Tuning a nanobody against a response regulator

Target, a two-component system response regulator from the FCB group of bacteria (possibly just one domain of it): MSDSSTLSEHDFQLSAQGQMNDGFDLDTYNLDEVERIIIEKVLKNNRGNVSKAASELGLTRTSLYRRLEKHGL

Starting nanobody, numbered sequentially rather than by an antibody scheme: QVQLVETGGGLVQAGGSLRLSCAASGSTSSIRTVGWFRQAPGKEREFVATILWRIGGTYYADSVKGRFTISRDNGKNMVYLQMHSLKPEDTAIYYCAAAGRYTVENIDEFDYWGQGTQVTVSS

A model of the two together, with the target as the first chain:
């Protein structure tokens, strides 16, 4: 939580509201939605190449295909 | 079982603009990629632009970058190619193509093809 104060309330609490300094801005902490967002970004960055995207995500190609199916991608 | 129909071709003067449309019908839930290719007289069919259907990434041939925009209509099975700053060397038959997998420019990975629409750019 968030509005709890750890290092700096603003730095970490606003992560729940979507401010992170490496370009990672999330509207949700639902892990399935976060997974979909990351998969979409990595696929776009790799020009749709599933094998390269899986490697970047730390997944096997088969695992990435299963997750694509789960998310309707 | 996907049918693709291109419209919007025609004659336009150099520097002009044209918008091509591609309507997809049939088993469209399997589509993952839609793109445009073109074939000028005496040349091989070449990549123009591609959109990743469900994730929205777009990709362009260097020769059209900054002048052409591929887009998809939300909620419809329509893909567009907006062409600006047209040159005589853009003269070709333009084909809409679709694939059941993610791909960008590999012509052999596109399984469905329209019949093409002629674009002619006069000097």
């Amino acid at each position: 939580m968030s509005d709890s104060s750890t290092l700096s309330e603003h730095d970490f609490q606003l992560s729940a509201q979507g401010q992170m300094n490496d370009g990672f801005d999330l509207d949700t902490y639902n892990l399935d939605e976060v997974e979909r967002i990351i998969i979409e970004k990595v696929l776009k960055n790799n020009r749709g190449n599933v094998s390269k995207a899986a490697s970047e995500l730390g997944l096997t190609r088969t695992s990435l295909y299963r997750r694509l199916e789960k998310h309707g991608l | 079982q996907v049918q693709l129909v291109e419209t919007g071709g025609g004659l336009v003067q150099a520097g002009g603009s044209l918008r091509l449309s591609c309507a997809a019908s049939g088993s469209t839930s399997s589509i993952r990629t839609v793109g445009w290719f073109r074939q000028a007289p005496g040349k091989e069919r070449e990549f123009v632009a591609t959109i990743l259907w469900r994730i929205g990434g777009t990709y362009y041939a260097d020769s059209v970058k900054g002048r052409f925009t591929i887009s998809r209509d939300n909620g419809k099975n329509m893909v567009y190619l907006q062409m600006h700053s047209l040159k005589p060397e853009d003269t070709a038959i333009y084909y809409c193509a679709a694939a059941g997998r993610y791909t960008v420019e590999n012509i052999d990975e596109f399984d469905y093809w329209g019949q093409g629409t002629q674009v002619t750019v006069s000097s």

The site comprised the target's helical residues E40, L43 and K44 and its loop residues R47, G48, G72 and the C-terminal L73. Nothing here was measured: the structures were predicted, and each effect came from comparing computed interfaces.

On the nanobody, R32 in CDR1 and R54 in CDR2 lay against target L73 and hydrogen-bonded to the backbones of L73 and G72, respectively. Also in CDR2, I55 covered E40, L43, K44 and L73 and made a backbone hydrogen bond to K44, while Y59 bonded to the K44 backbone and rested on R47. In CDR3, Y102 contacted G48 and L73, V104 touched R47, and E105 formed a salt bridge with R47. Each candidate was compared with the parent sequence, meaning the best design up to that point. Mutations always refer to the nanobody.

The first candidate combined I55->V with Y102->R, and predicted binding was much weaker. No reliable pose emerged, so any explanation is an inference. Valine has one carbon fewer to spread over the four target residues that I55 covered, and arginine put a charge where a ring had met the nonpolar L73. Either could have been responsible.

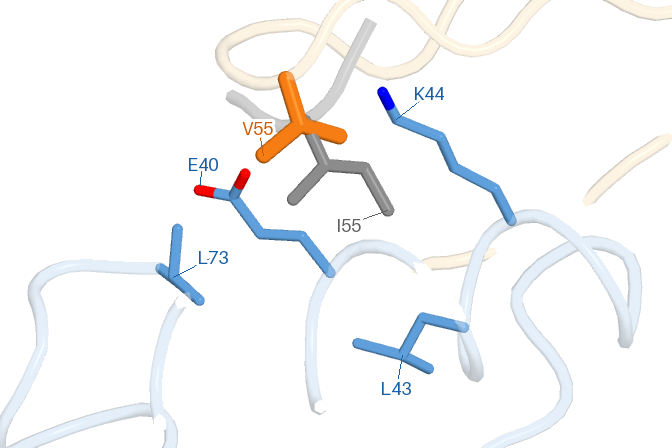
I55->V overlaid on the parent's pose by target E40, L43, K44 and L73, with the old side chain gray, the new one orange and the target blue. Here and below, any dashes link polar atoms that lie close in one sampled model; some don't hold up in repeat predictions, and the text doesn't count them.

R32->K, L52->I and Y59->L together scored far below the parent sequence. L52, in CDR2, had only grazed target G48, but the other two residues had held hydrogen bonds. Leucine lacks the hydroxyl that Y59 could offer the K44 backbone, and lysine has fewer donors than arginine for L73. The model could not place this candidate with confidence, leaving those losses plausible but unconfirmed.

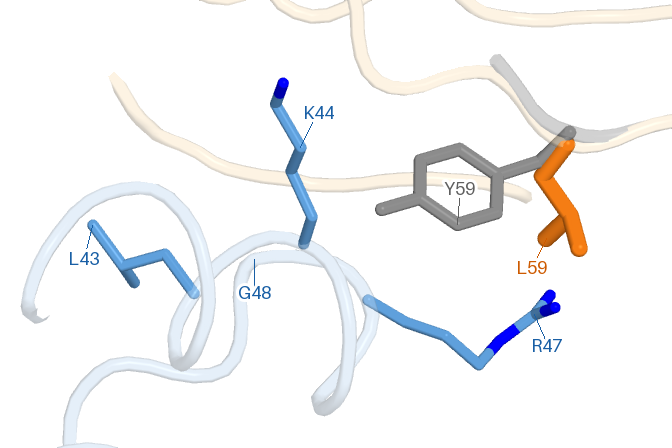
Y59->L overlaid on the parent's pose near target K44 and R47.

Pairing R32->W with G57->R was predicted to impair binding severely, and gave no dependable pose. Tryptophan can cover a leucine, but its rigid ring may not reproduce the hydrogen bond from R32 to the target's last residue. G57, in CDR2, had brushed target K44, so an arginine there may also have brought like charges together.

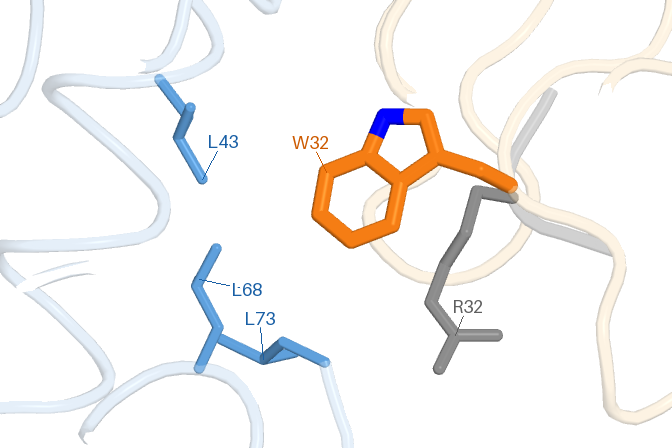
R32->W overlaid on the parent's pose near target L43 and L73.

With I55->M, G57->W and Y102->W, predicted binding was reduced. The mutations kept hydrophobic groups at two contact positions and added a large ring beside target K44. Since the arrangement of the complex became uncertain, it was unclear whether crowding or the changed shapes against L43, G48 and L73 mattered more.

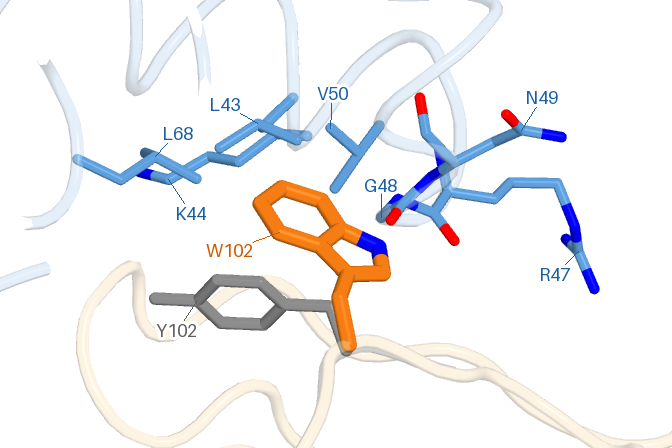
Y102->W overlaid on the parent's pose among target L43, R47 and G48.

The next candidate, T33->S plus G57->F, scored below the parent sequence and lacked a convincing pose. T33, in CDR1, had made no consistent target contact, and serine merely removed a methyl group. The bigger chemical change was the ring beside target K44. Glycine allows backbone angles that other residues resist, so phenylalanine might have distorted CDR2.

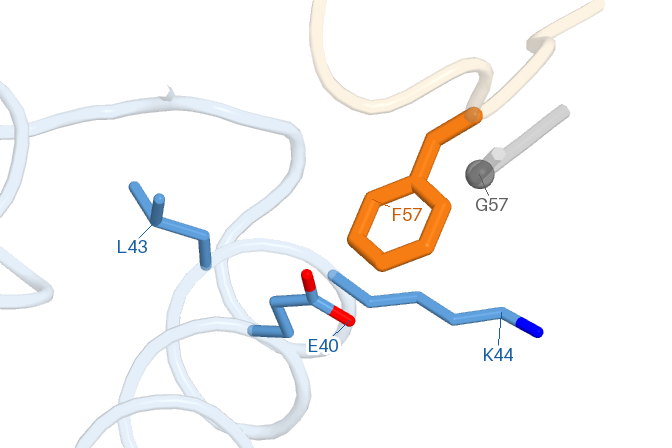
G57->F near target E40, L43 and K44.

Predicted binding was far weaker after R54->D, I55->M and Y59->K, which changed three CDR2 contacts at once. Aspartate is short and cannot donate a side-chain hydrogen bond to the target's G72 backbone as arginine can. Lysine at 59 replaced a ring lying on target R47 with a like charge. Both seemed poor matches, although no trustworthy pose was available to check them or the methionine.

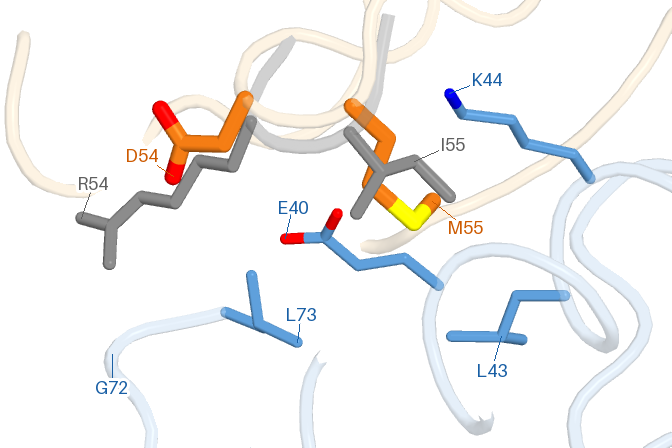
I55->M and R54->D overlaid on the parent's pose by target L43, K44, G72 and L73.

G56->M with G57->S was expected to hurt binding. These neighbouring CDR2 glycines had both only skimmed target K44, and the candidate's placement was unresolved, so contacts explained little. The loop may have needed at least one of them for its shape.

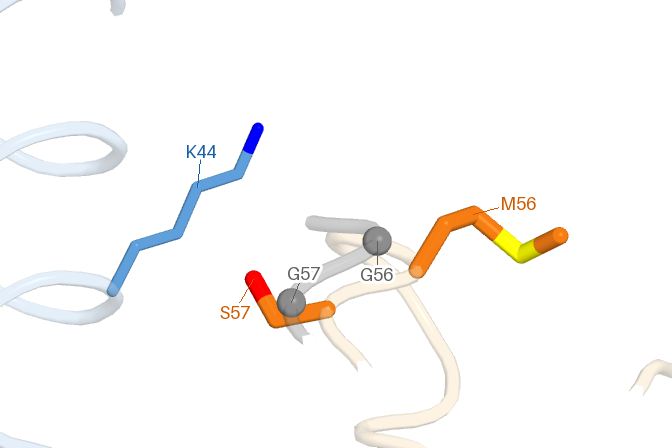
G56->M and G57->S beside target K44.

A candidate carrying R54->N, G57->F and I107->L also scored below the parent sequence, with no settled pose. Asparagine can donate a hydrogen bond, but may have been too short to reach target G72 while lying along L73. The ring at 57 again displaced a glycine, and I107, in CDR3, had no regular target contact to lose.

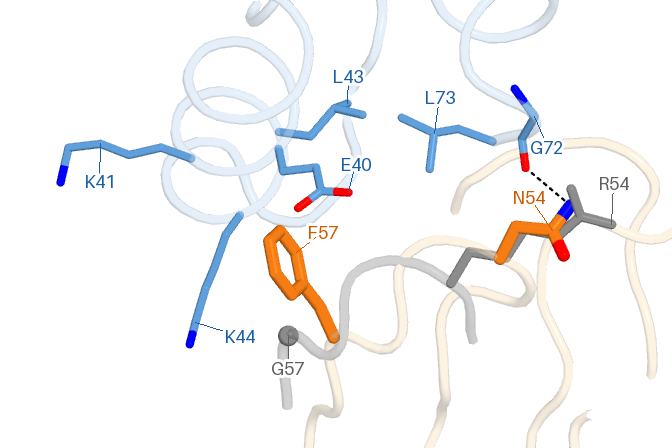
R54->N and G57->F near target K44, G72 and L73.

L52->Y and G57->D were predicted to impair binding greatly. In principle, tyrosine could extend the slight contact with target G48, and aspartate could pair with K44. The model offered no firm pose to support either idea, and the result could not separate the new ring from the loss of glycine.

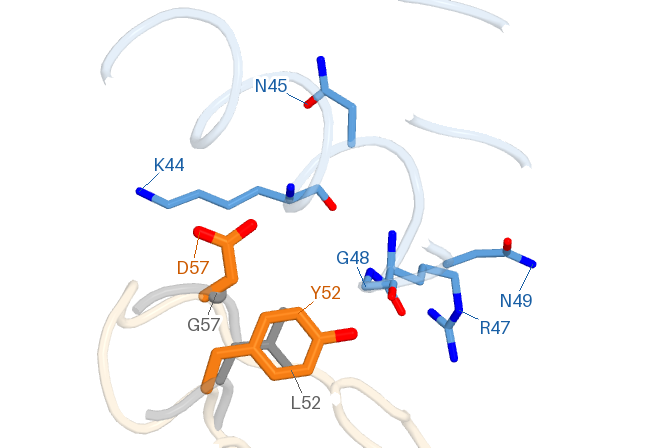
L52->Y and G57->D overlaid on the parent's pose near target K44, R47 and G48.

With T33->S, L52->F and A99->S, predicted binding was improved. Where leucine had hardly reached target G48, phenylalanine packed against both R47 and G48. A flat ring suits such a surface, since glycine leaves the backbone exposed and arginine offers a long flank. Positions 33 and 99 (CDR3) made no lasting target contact before or after, so F52 was the likeliest contributor, though it was not isolated. The earlier tyrosine had differed by a hydroxyl and had come with a glycine replacement. All three mutations entered the parent sequence, in which Y102 also reached target L43.

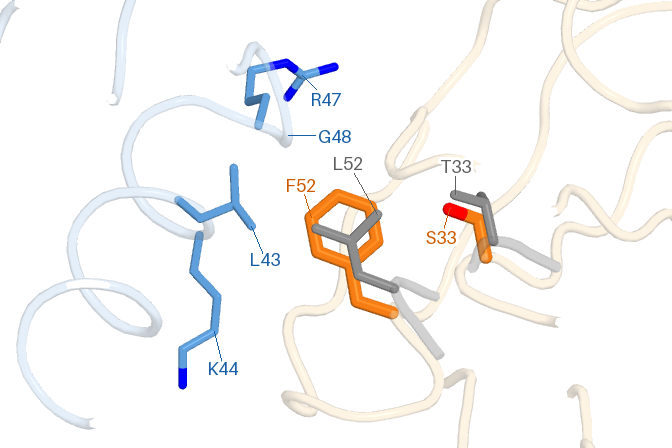
L52->F, from the candidate also bearing T33->S, by target R47 and G48.

On that background, G57->W and Y102->D scored far below the parent sequence. Y102 had covered target L43, G48 and L73, a largely nonpolar patch where a small, charged aspartate would be costly to bury. That reading was tentative, because the pose was unreliable and G57 had changed too.

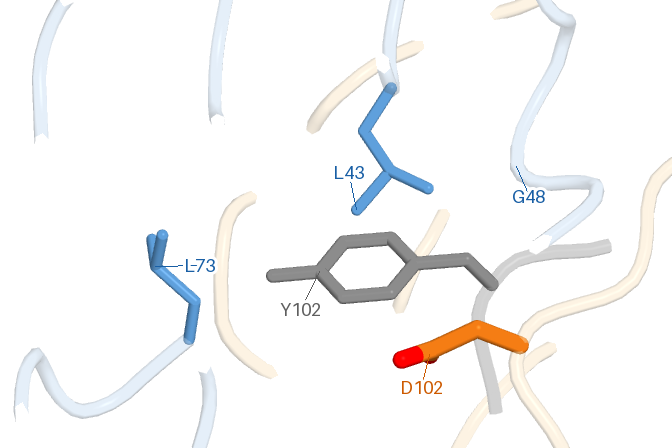
Y102->D by target L43, G48 and L73.

For F52->M with G57->I, predicted binding was sharply reduced, and no clear binding mode remained. Methionine kept position 52 hydrophobic but gave up the flat face against target R47 and G48. Isoleucine, branched close to the backbone, may have strained the loop beside K44.

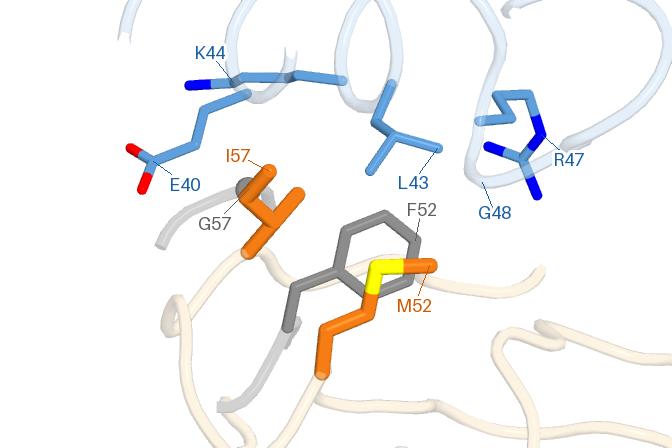
F52->M and G57->I near target K44, R47 and G48.

T28->V and R54->K gave stronger predicted binding. Lysine kept both of arginine's interactions, the hydrogen bond to the target's G72 backbone and the packing on L73. It too is a long, positive donor, unlike the aspartate and asparagine tried earlier. Position 28, in CDR1, had no stable target contact either way, so these contacts did not explain the gain. Both mutations were carried forward. In the new parent sequence, F52 also touched K44, while I55 no longer reached L73.

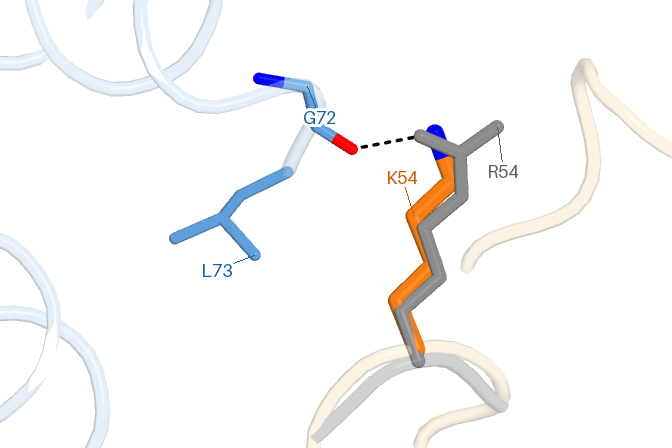
R54->K beside target G72 and L73.

The combination of F52->I, G57->S and Y59->F was expected to hurt binding badly. The nanobody shifted, and positions 52 and 57 lost their hold on the target. F59 lay on R47 and G48 but, lacking a hydroxyl, made no hydrogen bond to K44. Nanobody R32 and K54 lost their bonds to the L73 and G72 backbones, and I55 traded L43 for L73. Nanobody R101 gained contact with target Y65, while nanobody K65 came near the like-charged R47. Changes on one side of the site thus appeared to loosen the other side as well.

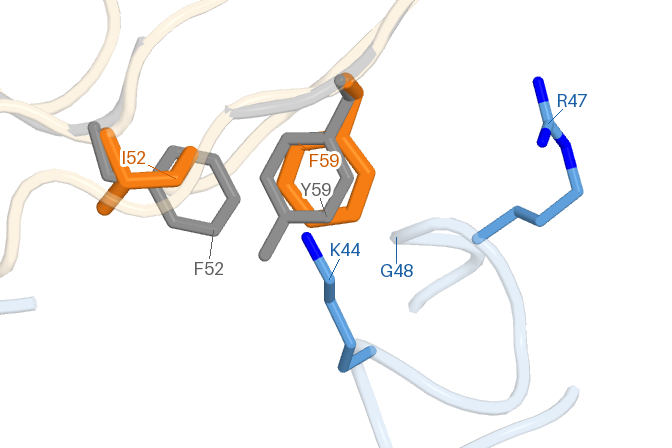
Y59->F and F52->I by target K44, R47 and G48, with the parent overlaid on the candidate's pose.

F52->D, Y102->K and E105->Y scored far below the parent sequence, without a credible pose. Two rings flanking target G48 became charged side chains, and the glutamate that had paired with R47 became neutral. Aspartate at 52, though close to K44 and R47, apparently could not make up for the combined changes.

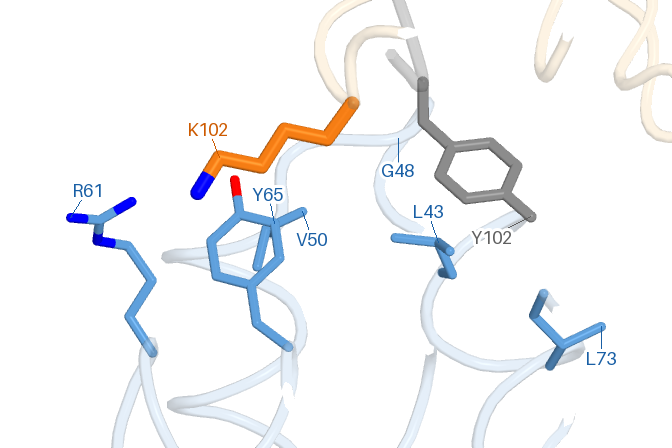
Y102->K overlaid on the parent's pose near target L43, G48 and L73.

After I55->S and Y102->N, predicted binding was much weaker. I55 had covered target E40, L43 and K44, and Y102 had covered L43, G48 and L73. Smaller polar residues probably left L43 poorly buried from both sides, though the pose was too uncertain to show it.

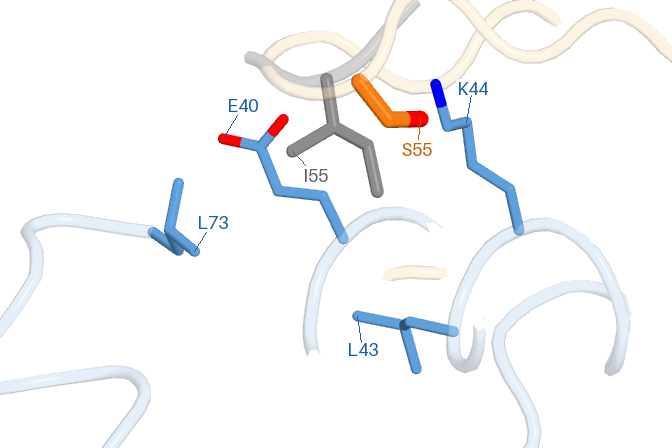
I55->S overlaid on the parent's pose by target E40, L43 and K44.

The best design carried T28->V, T33->S, L52->F, R54->K and A99->S. It scored far above the starting nanobody, and its predicted interface was moderately confident.

Final sequence: QVQLVETGGGLVQAGGSLRLSCAASGSVSSIRSVGWFRQAPGKEREFVATIFWKIGGTYYADSVKGRFTISRDNGKNMVYLQMHSLKPEDTAIYYCAASGRYTVENIDEFDYWGQGTQVTVSS

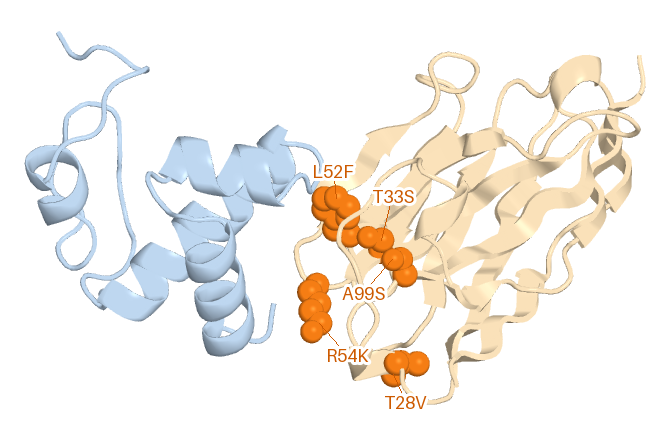
The final complex, with the target pale blue, the nanobody pale orange and the mutated side chains as orange spheres.

Against this target, the predictions favor hydrophobic cover ringed by hydrogen bonds to its backbone. On the nanobody, that means phenylalanine at 52 against target K44, R47 and G48, isoleucine at 55 against the helix, and tyrosine at 102 over L43, G48 and L73. Long, positive donors, R32 and K54, suit the target's C-terminal G72 and L73. Y59 supplies a bond to the K44 backbone and joins V104 and the acidic E105 around R47.

The predictions argue against small polar or charged residues at 52, 55 and 102, short side chains at 54, and giving up the tyrosine at 59. They also favor leaving G57 alone, since every candidate that replaced it scored below its parent sequence. No mutation was tried singly, so these preferences are inferred from combinations.